Reshaping a minibinder against 4a-hydroxytetrahydrobiopterin dehydratase

The target was 4a-hydroxytetrahydrobiopterin dehydratase from Bacteroidota, or possibly one domain of it: MAWNETSTSMVREFQFPDFRTAMTFLNRVADLAEDQGHHPEIFNVYGRVRLTLTTHDAGNTVTSKDRRLAAAIDALTES

The starting design was a helical minibinder of 81 residues: SDEEEEEELKEFLKGYSKTQARLAMAYYRLMKEIAKKGVSPKEWKKLFKEFKKILKKAKGSQKDFIKAAIKLFDELEKLAA

The site lay mostly on target helices and offered contrasting kinds of surface. Target residues Ala71, Ala72 and Ala75 formed a patch of small, nonpolar side chains, while Asp35, Gln36, Ser64, Arg67, Arg68 and the loop residue Glu78 supplied charges and hydrogen-bonding groups. The binder's second helix covered the alanines, and its fourth ran past target Asp35, Gln36 and Arg68. Every structure and binding outcome here was computed, with designs judged on their predicted interfaces and nothing measured.

The first variant put arginine in place of Lys63 and methionine in place of Phe73, both on the binder's fourth helix. Predicted affinity stayed about level. Arg63 lay against target Asp35 as the lysine had and added a salt bridge, while Met73 took over the ring's contact with target Arg68. Binder Lys67 also reached that aspartate, but the extra contacts brought no clear benefit and the starting design stayed.

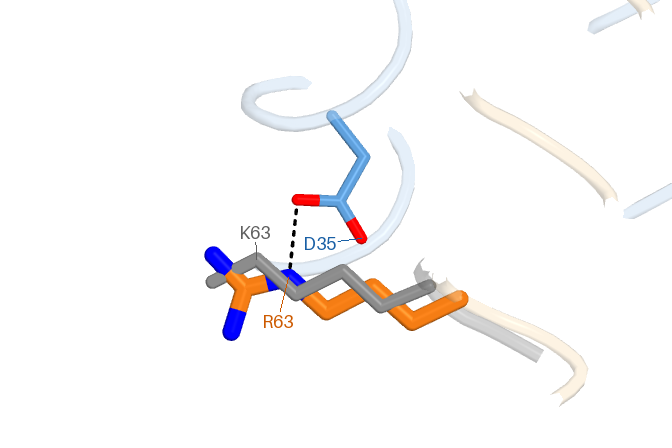
Arginine in place of binder Lys63 beside target Asp35, with the old side chain gray, the new one orange and the target residue blue. Here and below, any dashes link polar atoms that lie close in one sampled model; only those that persist from model to model count as bonds in the text.

Arginine in place of Lys63 was then tried alone, and the modelled interface neither improved nor deteriorated. The salt bridge to target Asp35 appeared again. Elsewhere, binder Arg22 traded a hydrogen bond to the backbone of target Glu78 for a salt bridge with its side chain. The replacement was not kept.

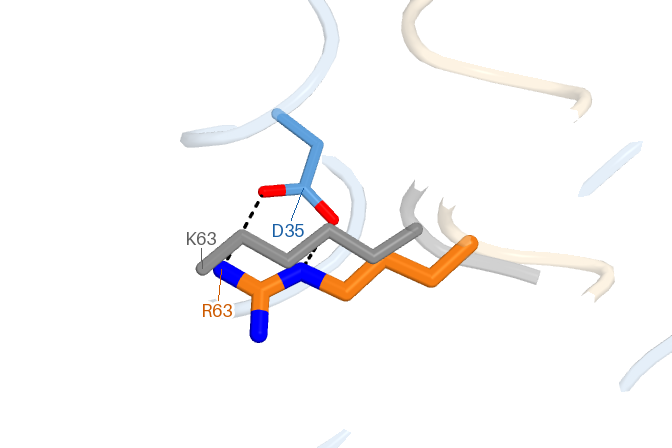
Arginine in place of binder Lys63, shown with target Asp35.

With valine in place of Ile66, on the fourth helix, the binder came out behind in the prediction. Valine, one carbon smaller, still touched target Gln36, but binder Glu77 lost its salt bridge with target Arg68. The larger isoleucine may have helped seat the helix, and it was retained.

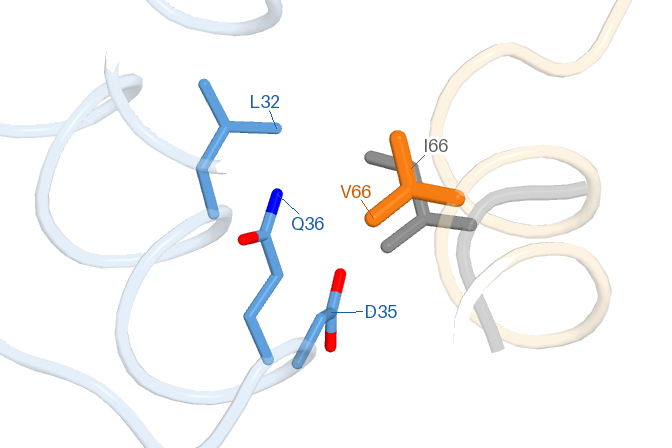
Valine in place of binder Ile66, near target Leu32, Asp35 and Gln36.

Isoleucine in place of Leu23, on the binder's second helix, left predicted affinity about where it was. Leucine had rested on target Ala71 and Ala72, whereas its differently branched isomer rested on Ala72 and Ala75. This looked like an even exchange of nonpolar contacts, and leucine stayed.

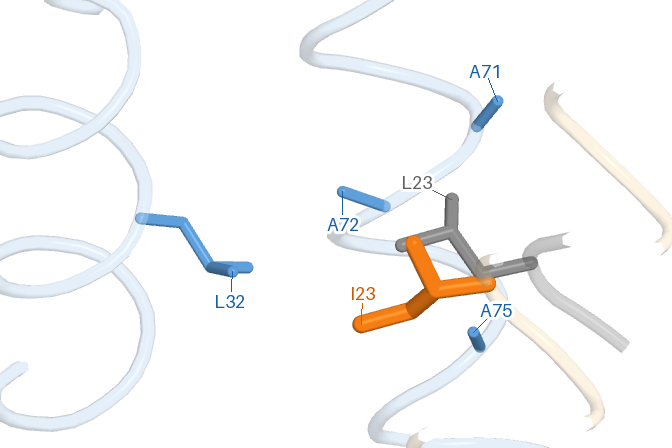
Isoleucine in place of binder Leu23, among target Leu32, Ala71, Ala72 and Ala75.

The next variant had glutamine in place of Tyr27 on the same helix and was expected to be a much weaker binder. Tyrosine had hydrogen-bonded to target Gln36 while leaning on target Arg68 and Ala71. With glutamine, the binder could not be placed reliably. Glutamine can form hydrogen bonds too, so the reach and broad ring of tyrosine probably mattered, and Tyr27 was retained.

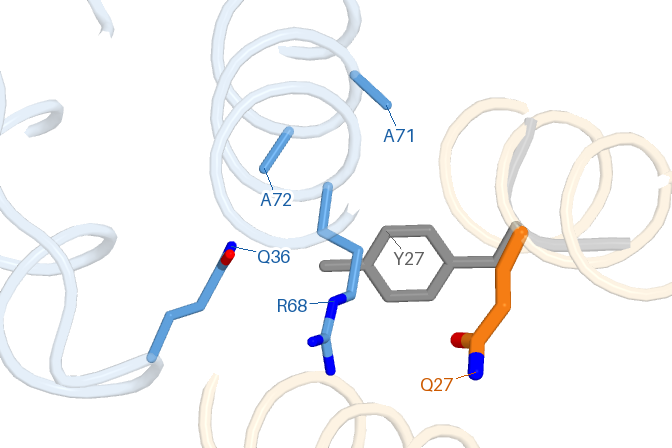
Glutamine in place of binder Tyr27, overlaid on the earlier pose with target Gln36, Arg68, Ala71 and Ala72.

Asparagine in place of Thr19, also on the second helix, raised predicted affinity. Threonine had touched target Ala75, while the more polar asparagine had no consistent partner on the target, so the contacts did not explain the gain. This variant became the best design so far, and Asn19 was carried forward.

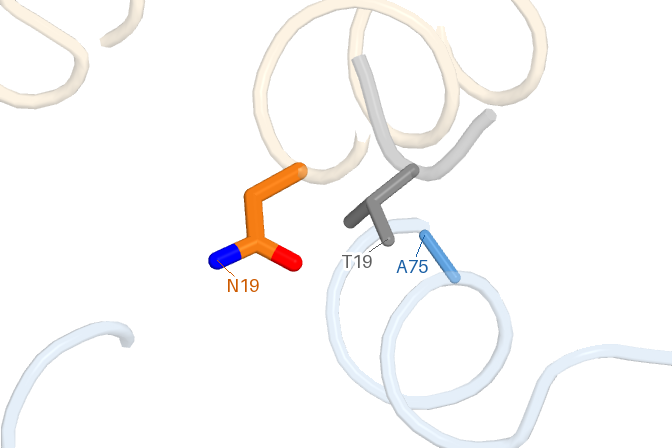
Asparagine in place of binder Thr19, near target Ala75.

That design received tryptophan in place of Tyr27 and glutamate in place of Lys63. The modelled interface deteriorated sharply, and both were discarded. No dependable bound arrangement remained. Tryptophan is bulkier and lacks tyrosine's hydroxyl for bonding to target Gln36, while glutamate would bring a negative charge toward target Asp35, where lysine had rested. Either could have been responsible.

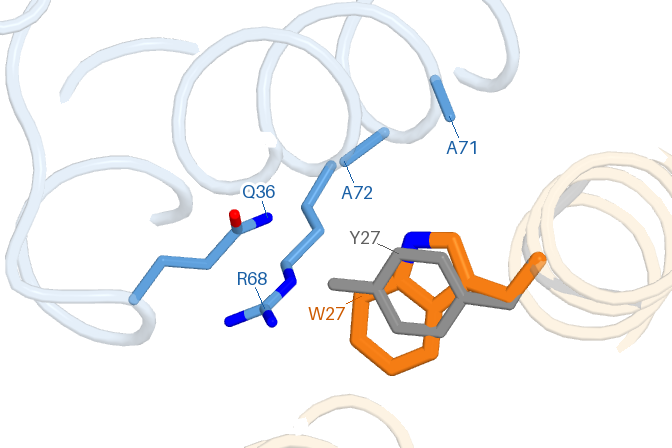
Tryptophan in place of binder Tyr27, overlaid on the earlier pose with target Gln36, Arg68, Ala71 and Ala72.

Glutamate in place of both Ile70 and Phe73 put the binder far behind in the prediction. These fourth-helix residues had lain against target Gln36 and Arg68, respectively, and without them the binding position became uncertain. Swapping neighboring hydrophobic side chains for like charges may have cost too much packing, though their effects could not be separated. Neither was kept.

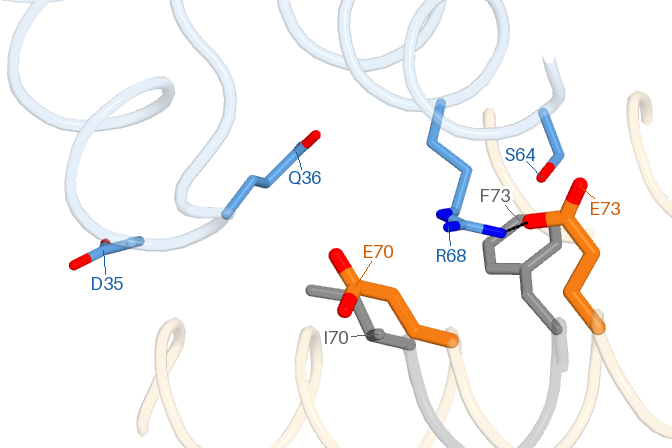
Glutamates in place of binder Ile70 and Phe73, with target Asp35, Gln36, Ser64 and Arg68.

Isoleucine in place of Leu23 was tried on the design carrying Asn19, and predicted affinity fell steeply. Leucine had sat against target Ala72, but isoleucine only grazed target Leu32 and Ala75, although binder Tyr27 picked up the Ala72 contact. A replacement that was neutral at the start apparently fitted poorly in this background, so leucine stayed.

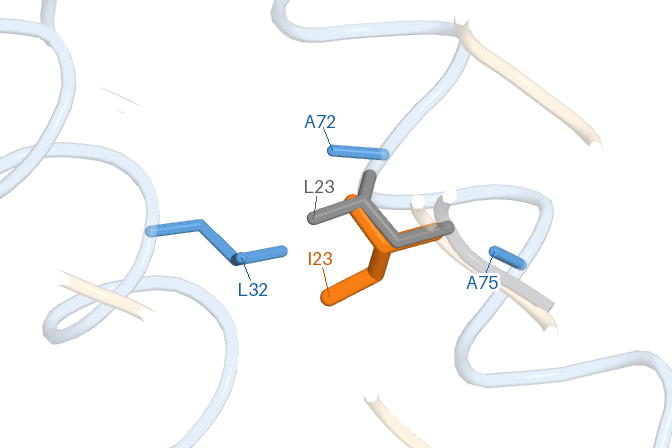
Isoleucine in place of binder Leu23, beside target Leu32, Ala72 and Ala75.

Another variant combined isoleucine in place of Leu23 with tyrosine in place of Phe51, on the binder's third helix. It was expected to bind far more weakly and was dropped. The prediction gave no trustworthy placement on the target. Phe51 had made no regular target contact, and since isoleucine alone had already been costly, the tyrosine's part was unclear.

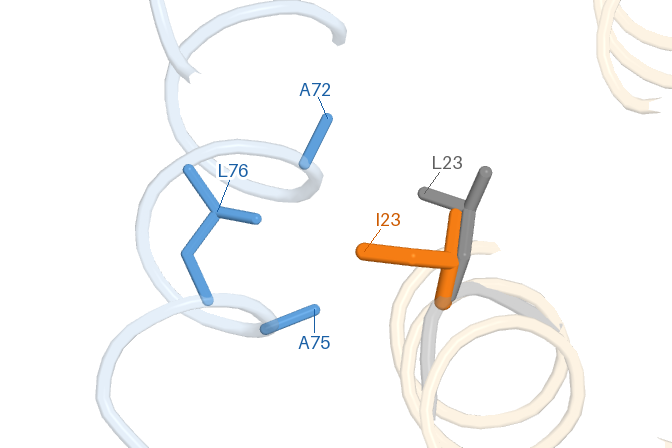
Isoleucine in place of binder Leu23, overlaid on the earlier pose with target Ala72, Ala75 and Leu76.

With aspartate in place of Ile70, the modelled interface improved. Isoleucine had leaned on target Gln36, whereas aspartate formed a salt bridge with target Arg68. Hydrogen bonds also appeared from binder Asn19 to target Arg28 and from binder Gln62 to target Asp35. A short acidic side chain seemed to suit the nearby arginine. The earlier glutamate here was longer and came with a second replacement, so it offered no clean comparison. Asp70 joined Asn19 in the best design so far.

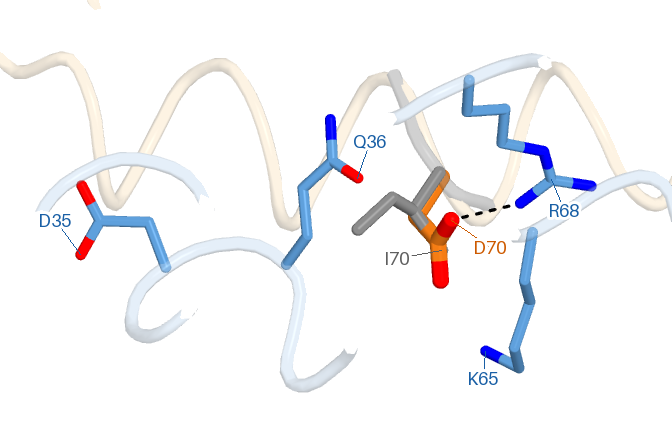
Aspartate in place of binder Ile70, with target Asp35, Gln36, Lys65 and Arg68.

On this background, arginine in place of Lys63 came out far behind in the prediction and was set aside. Lysine's packing against target Asp35 gave way to a salt bridge, and binder Tyr27 gained contact with target Arg68. However, the new hydrogen bonds from binder Asn19 and Gln62 vanished. Arginine may have competed with Gln62 for the same aspartate.

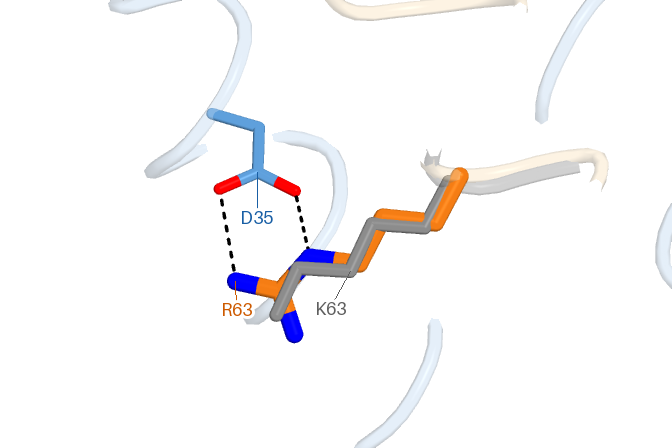
Arginine in place of binder Lys63 near target Asp35, with the old binder overlaid on the new pose.

Leucine in place of Tyr27 caused a large fall in predicted affinity. Leucine's side chain cannot supply the hydrogen bond to target Gln36, and no convincing complex emerged. Together with the glutamine result, this suggested that neither polarity nor hydrophobic bulk alone was enough here. The binder kept its tyrosine.

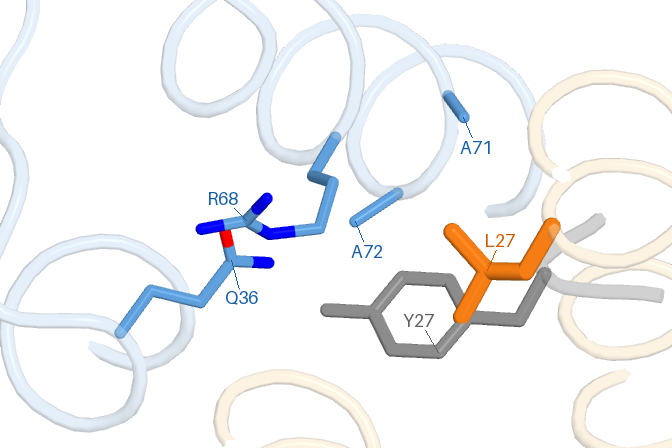
Leucine in place of binder Tyr27, with target Gln36, Arg68, Ala71 and Ala72.

One position earlier, phenylalanine in place of Ala26 made the modelled interface much worse. The ring touched target Ala71 as alanine had, but the binder shifted. Its Tyr27 gained contacts with target Arg68 and Ala71, while its Asn19 and Gln62 lost their hydrogen bonds and its Ile66 left target Asp35. The helices probably sat too close for so large a side chain, and alanine was retained.

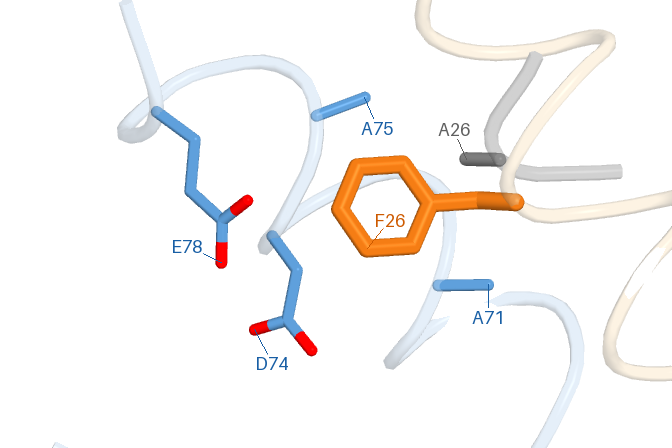
Phenylalanine in place of binder Ala26, with target Ala71, Asp74, Ala75 and Glu78.

Valine in place of Ile66 together with lysine in place of Glu77 gave what was expected to be a far weaker binder. Its position on the target was unresolved. Ile66 had contacted target Asp35 and Gln36, and Glu77 had made a hydrogen bond to target Ser64 and a salt bridge to target Arg68. Lysine would plausibly repel that arginine, but valine had also hurt on its own earlier, so the blame could not be assigned. Both were dropped.

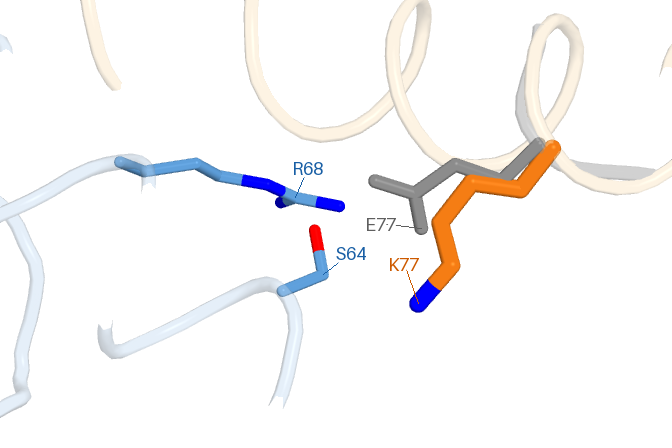
Lysine in place of binder Glu77, overlaid on the earlier pose with target Ser64 and Arg68.

With arginine in place of Ile66, predicted affinity dropped sharply. A salt bridge to target Asp35 replaced the packing on target Asp35 and Gln36, and the binder moved. Its Arg22 switched from the backbone of target Glu78 to that of target Asp74, and its Leu23 and Tyr27 gained contacts, but its Asn19 lost target Arg28 and its Ala26 lost target Ala71. Fit seemed to matter more than charge pairing here, and isoleucine stayed.

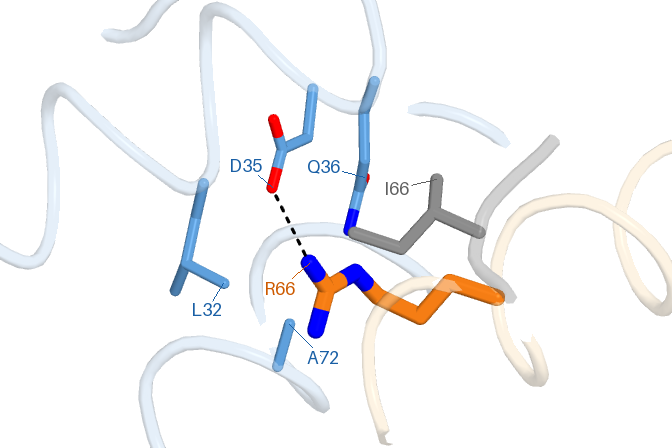
Arginine in place of binder Ile66, among target Leu32, Asp35, Gln36 and Ala72.

Lysine in place of Glu33, on the binder's second helix, was paired with glutamate in place of Gln62, on its fourth. The variant came out behind in the prediction and was not kept. Position 33 had no lasting target contact before or after, while position 62 lost its hydrogen bond to target Asp35. That loss was a plausible cause, although the charge reversal at 33 could also have had an effect.

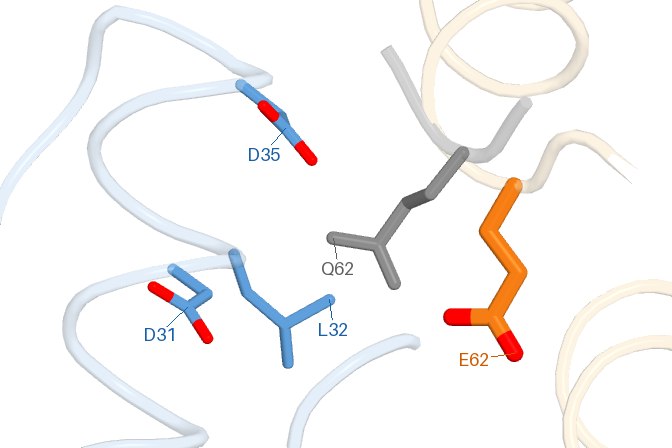
Glutamate in place of binder Gln62, near target Asp31, Leu32 and Asp35.

Arginine in place of Lys63 and methionine in place of Phe73 were tried together on the design carrying Asn19 and Asp70. Predicted affinity rose, making this the best design so far. Like their predecessors, Arg63 rested on target Asp35 and Met73 on target Arg68. The backbone of binder Asp70 gained a hydrogen bond to that arginine, while binder Leu30 lost touch with target Arg67.

Since Arg63 alone had done badly on this same background, Met73 made the difference in its presence, perhaps because a flexible chain accommodated target Arg68 better than a rigid ring. Methionine was never tried alone, however, and the pair had been neutral in the starting design, so the benefit appeared to depend on context.

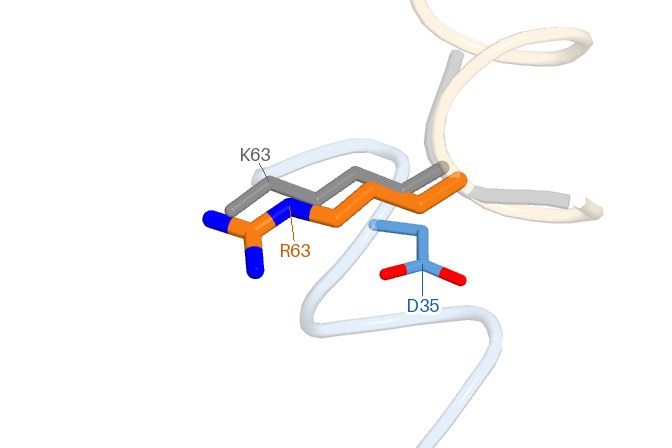
Arginine in place of binder Lys63, next to target Asp35.

Glutamate in place of Gln62 was then made alone on that design, and the modelled interface deteriorated greatly. Glutamine had hydrogen-bonded to target Asp35, which glutamate hardly reached. The two are similar in shape, so the likely cause was the exchange of a hydrogen-bond donor for a negative charge beside an aspartate. Glutamine was retained.

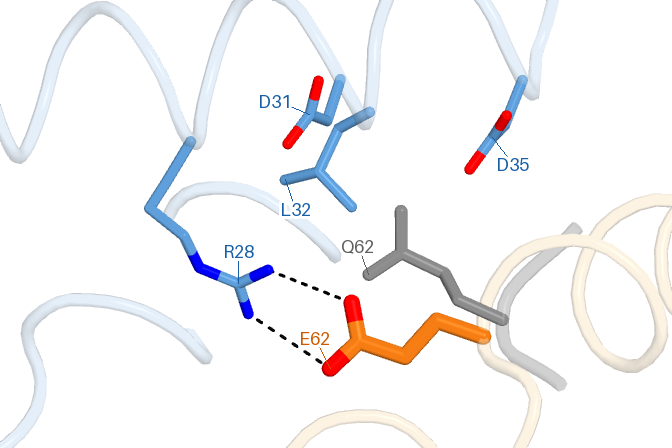
Glutamate in place of binder Gln62, with target Arg28, Asp31, Leu32 and Asp35.

The best design overall carried Asn19, Arg63, Asp70 and Met73. It came out far ahead of the start in the prediction, with a confidently modelled interface.

Its sequence was: SDEEEEEELKEFLKGYSKNQARLAMAYYRLMKEIAKKGVSPKEWKKLFKEFKKILKKAKGSQRDFIKAADKLMDELEKLAA

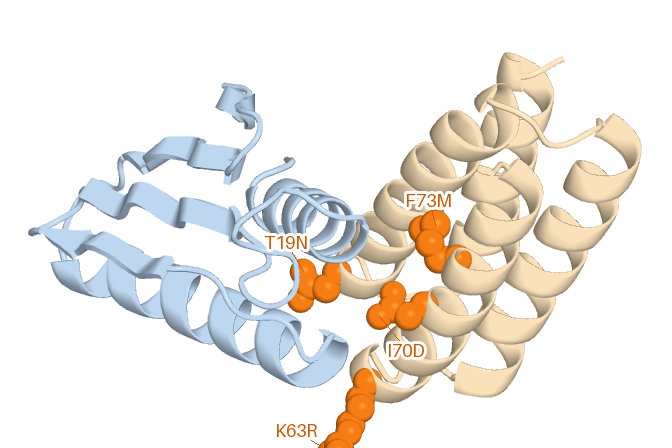
The whole final complex, with the target pale blue, the binder pale orange and side chains that differ from the start as orange spheres.

Around target Arg68, the predictions favored acidic side chains backed by nonpolar packing. Binder Asp70, Asp74 and Glu77 formed salt bridges with it, binder Leu30 and Met73 lay against it, and Glu77 also hydrogen-bonded to target Ser64. At target Asp35 and Gln36, they favored a neutral hydrogen-bond donor at binder position 62 and the full bulk of isoleucine at 66. Arginine at 63 was part of a gain only alongside Met73, with Asn19 and Asp70 already present.

Along the binder's second helix, the predictions favored leucine at 23 and a small residue at 26 against the target's alanines, with tyrosine at 27 reaching target Gln36. Polar residues completed the interface, as binder Asn19 bonded to target Arg28 and binder Arg22 and Arg29 engaged target Glu78. The predictions argued against a large ring at 26, replacing Tyr27, a negative charge at 62, and shrinking or charging Ile66. Adding a salt bridge to target Asp35 never raised predicted affinity, and the variants that gained one while losing the hydrogen bond from binder Asn19 fell far behind.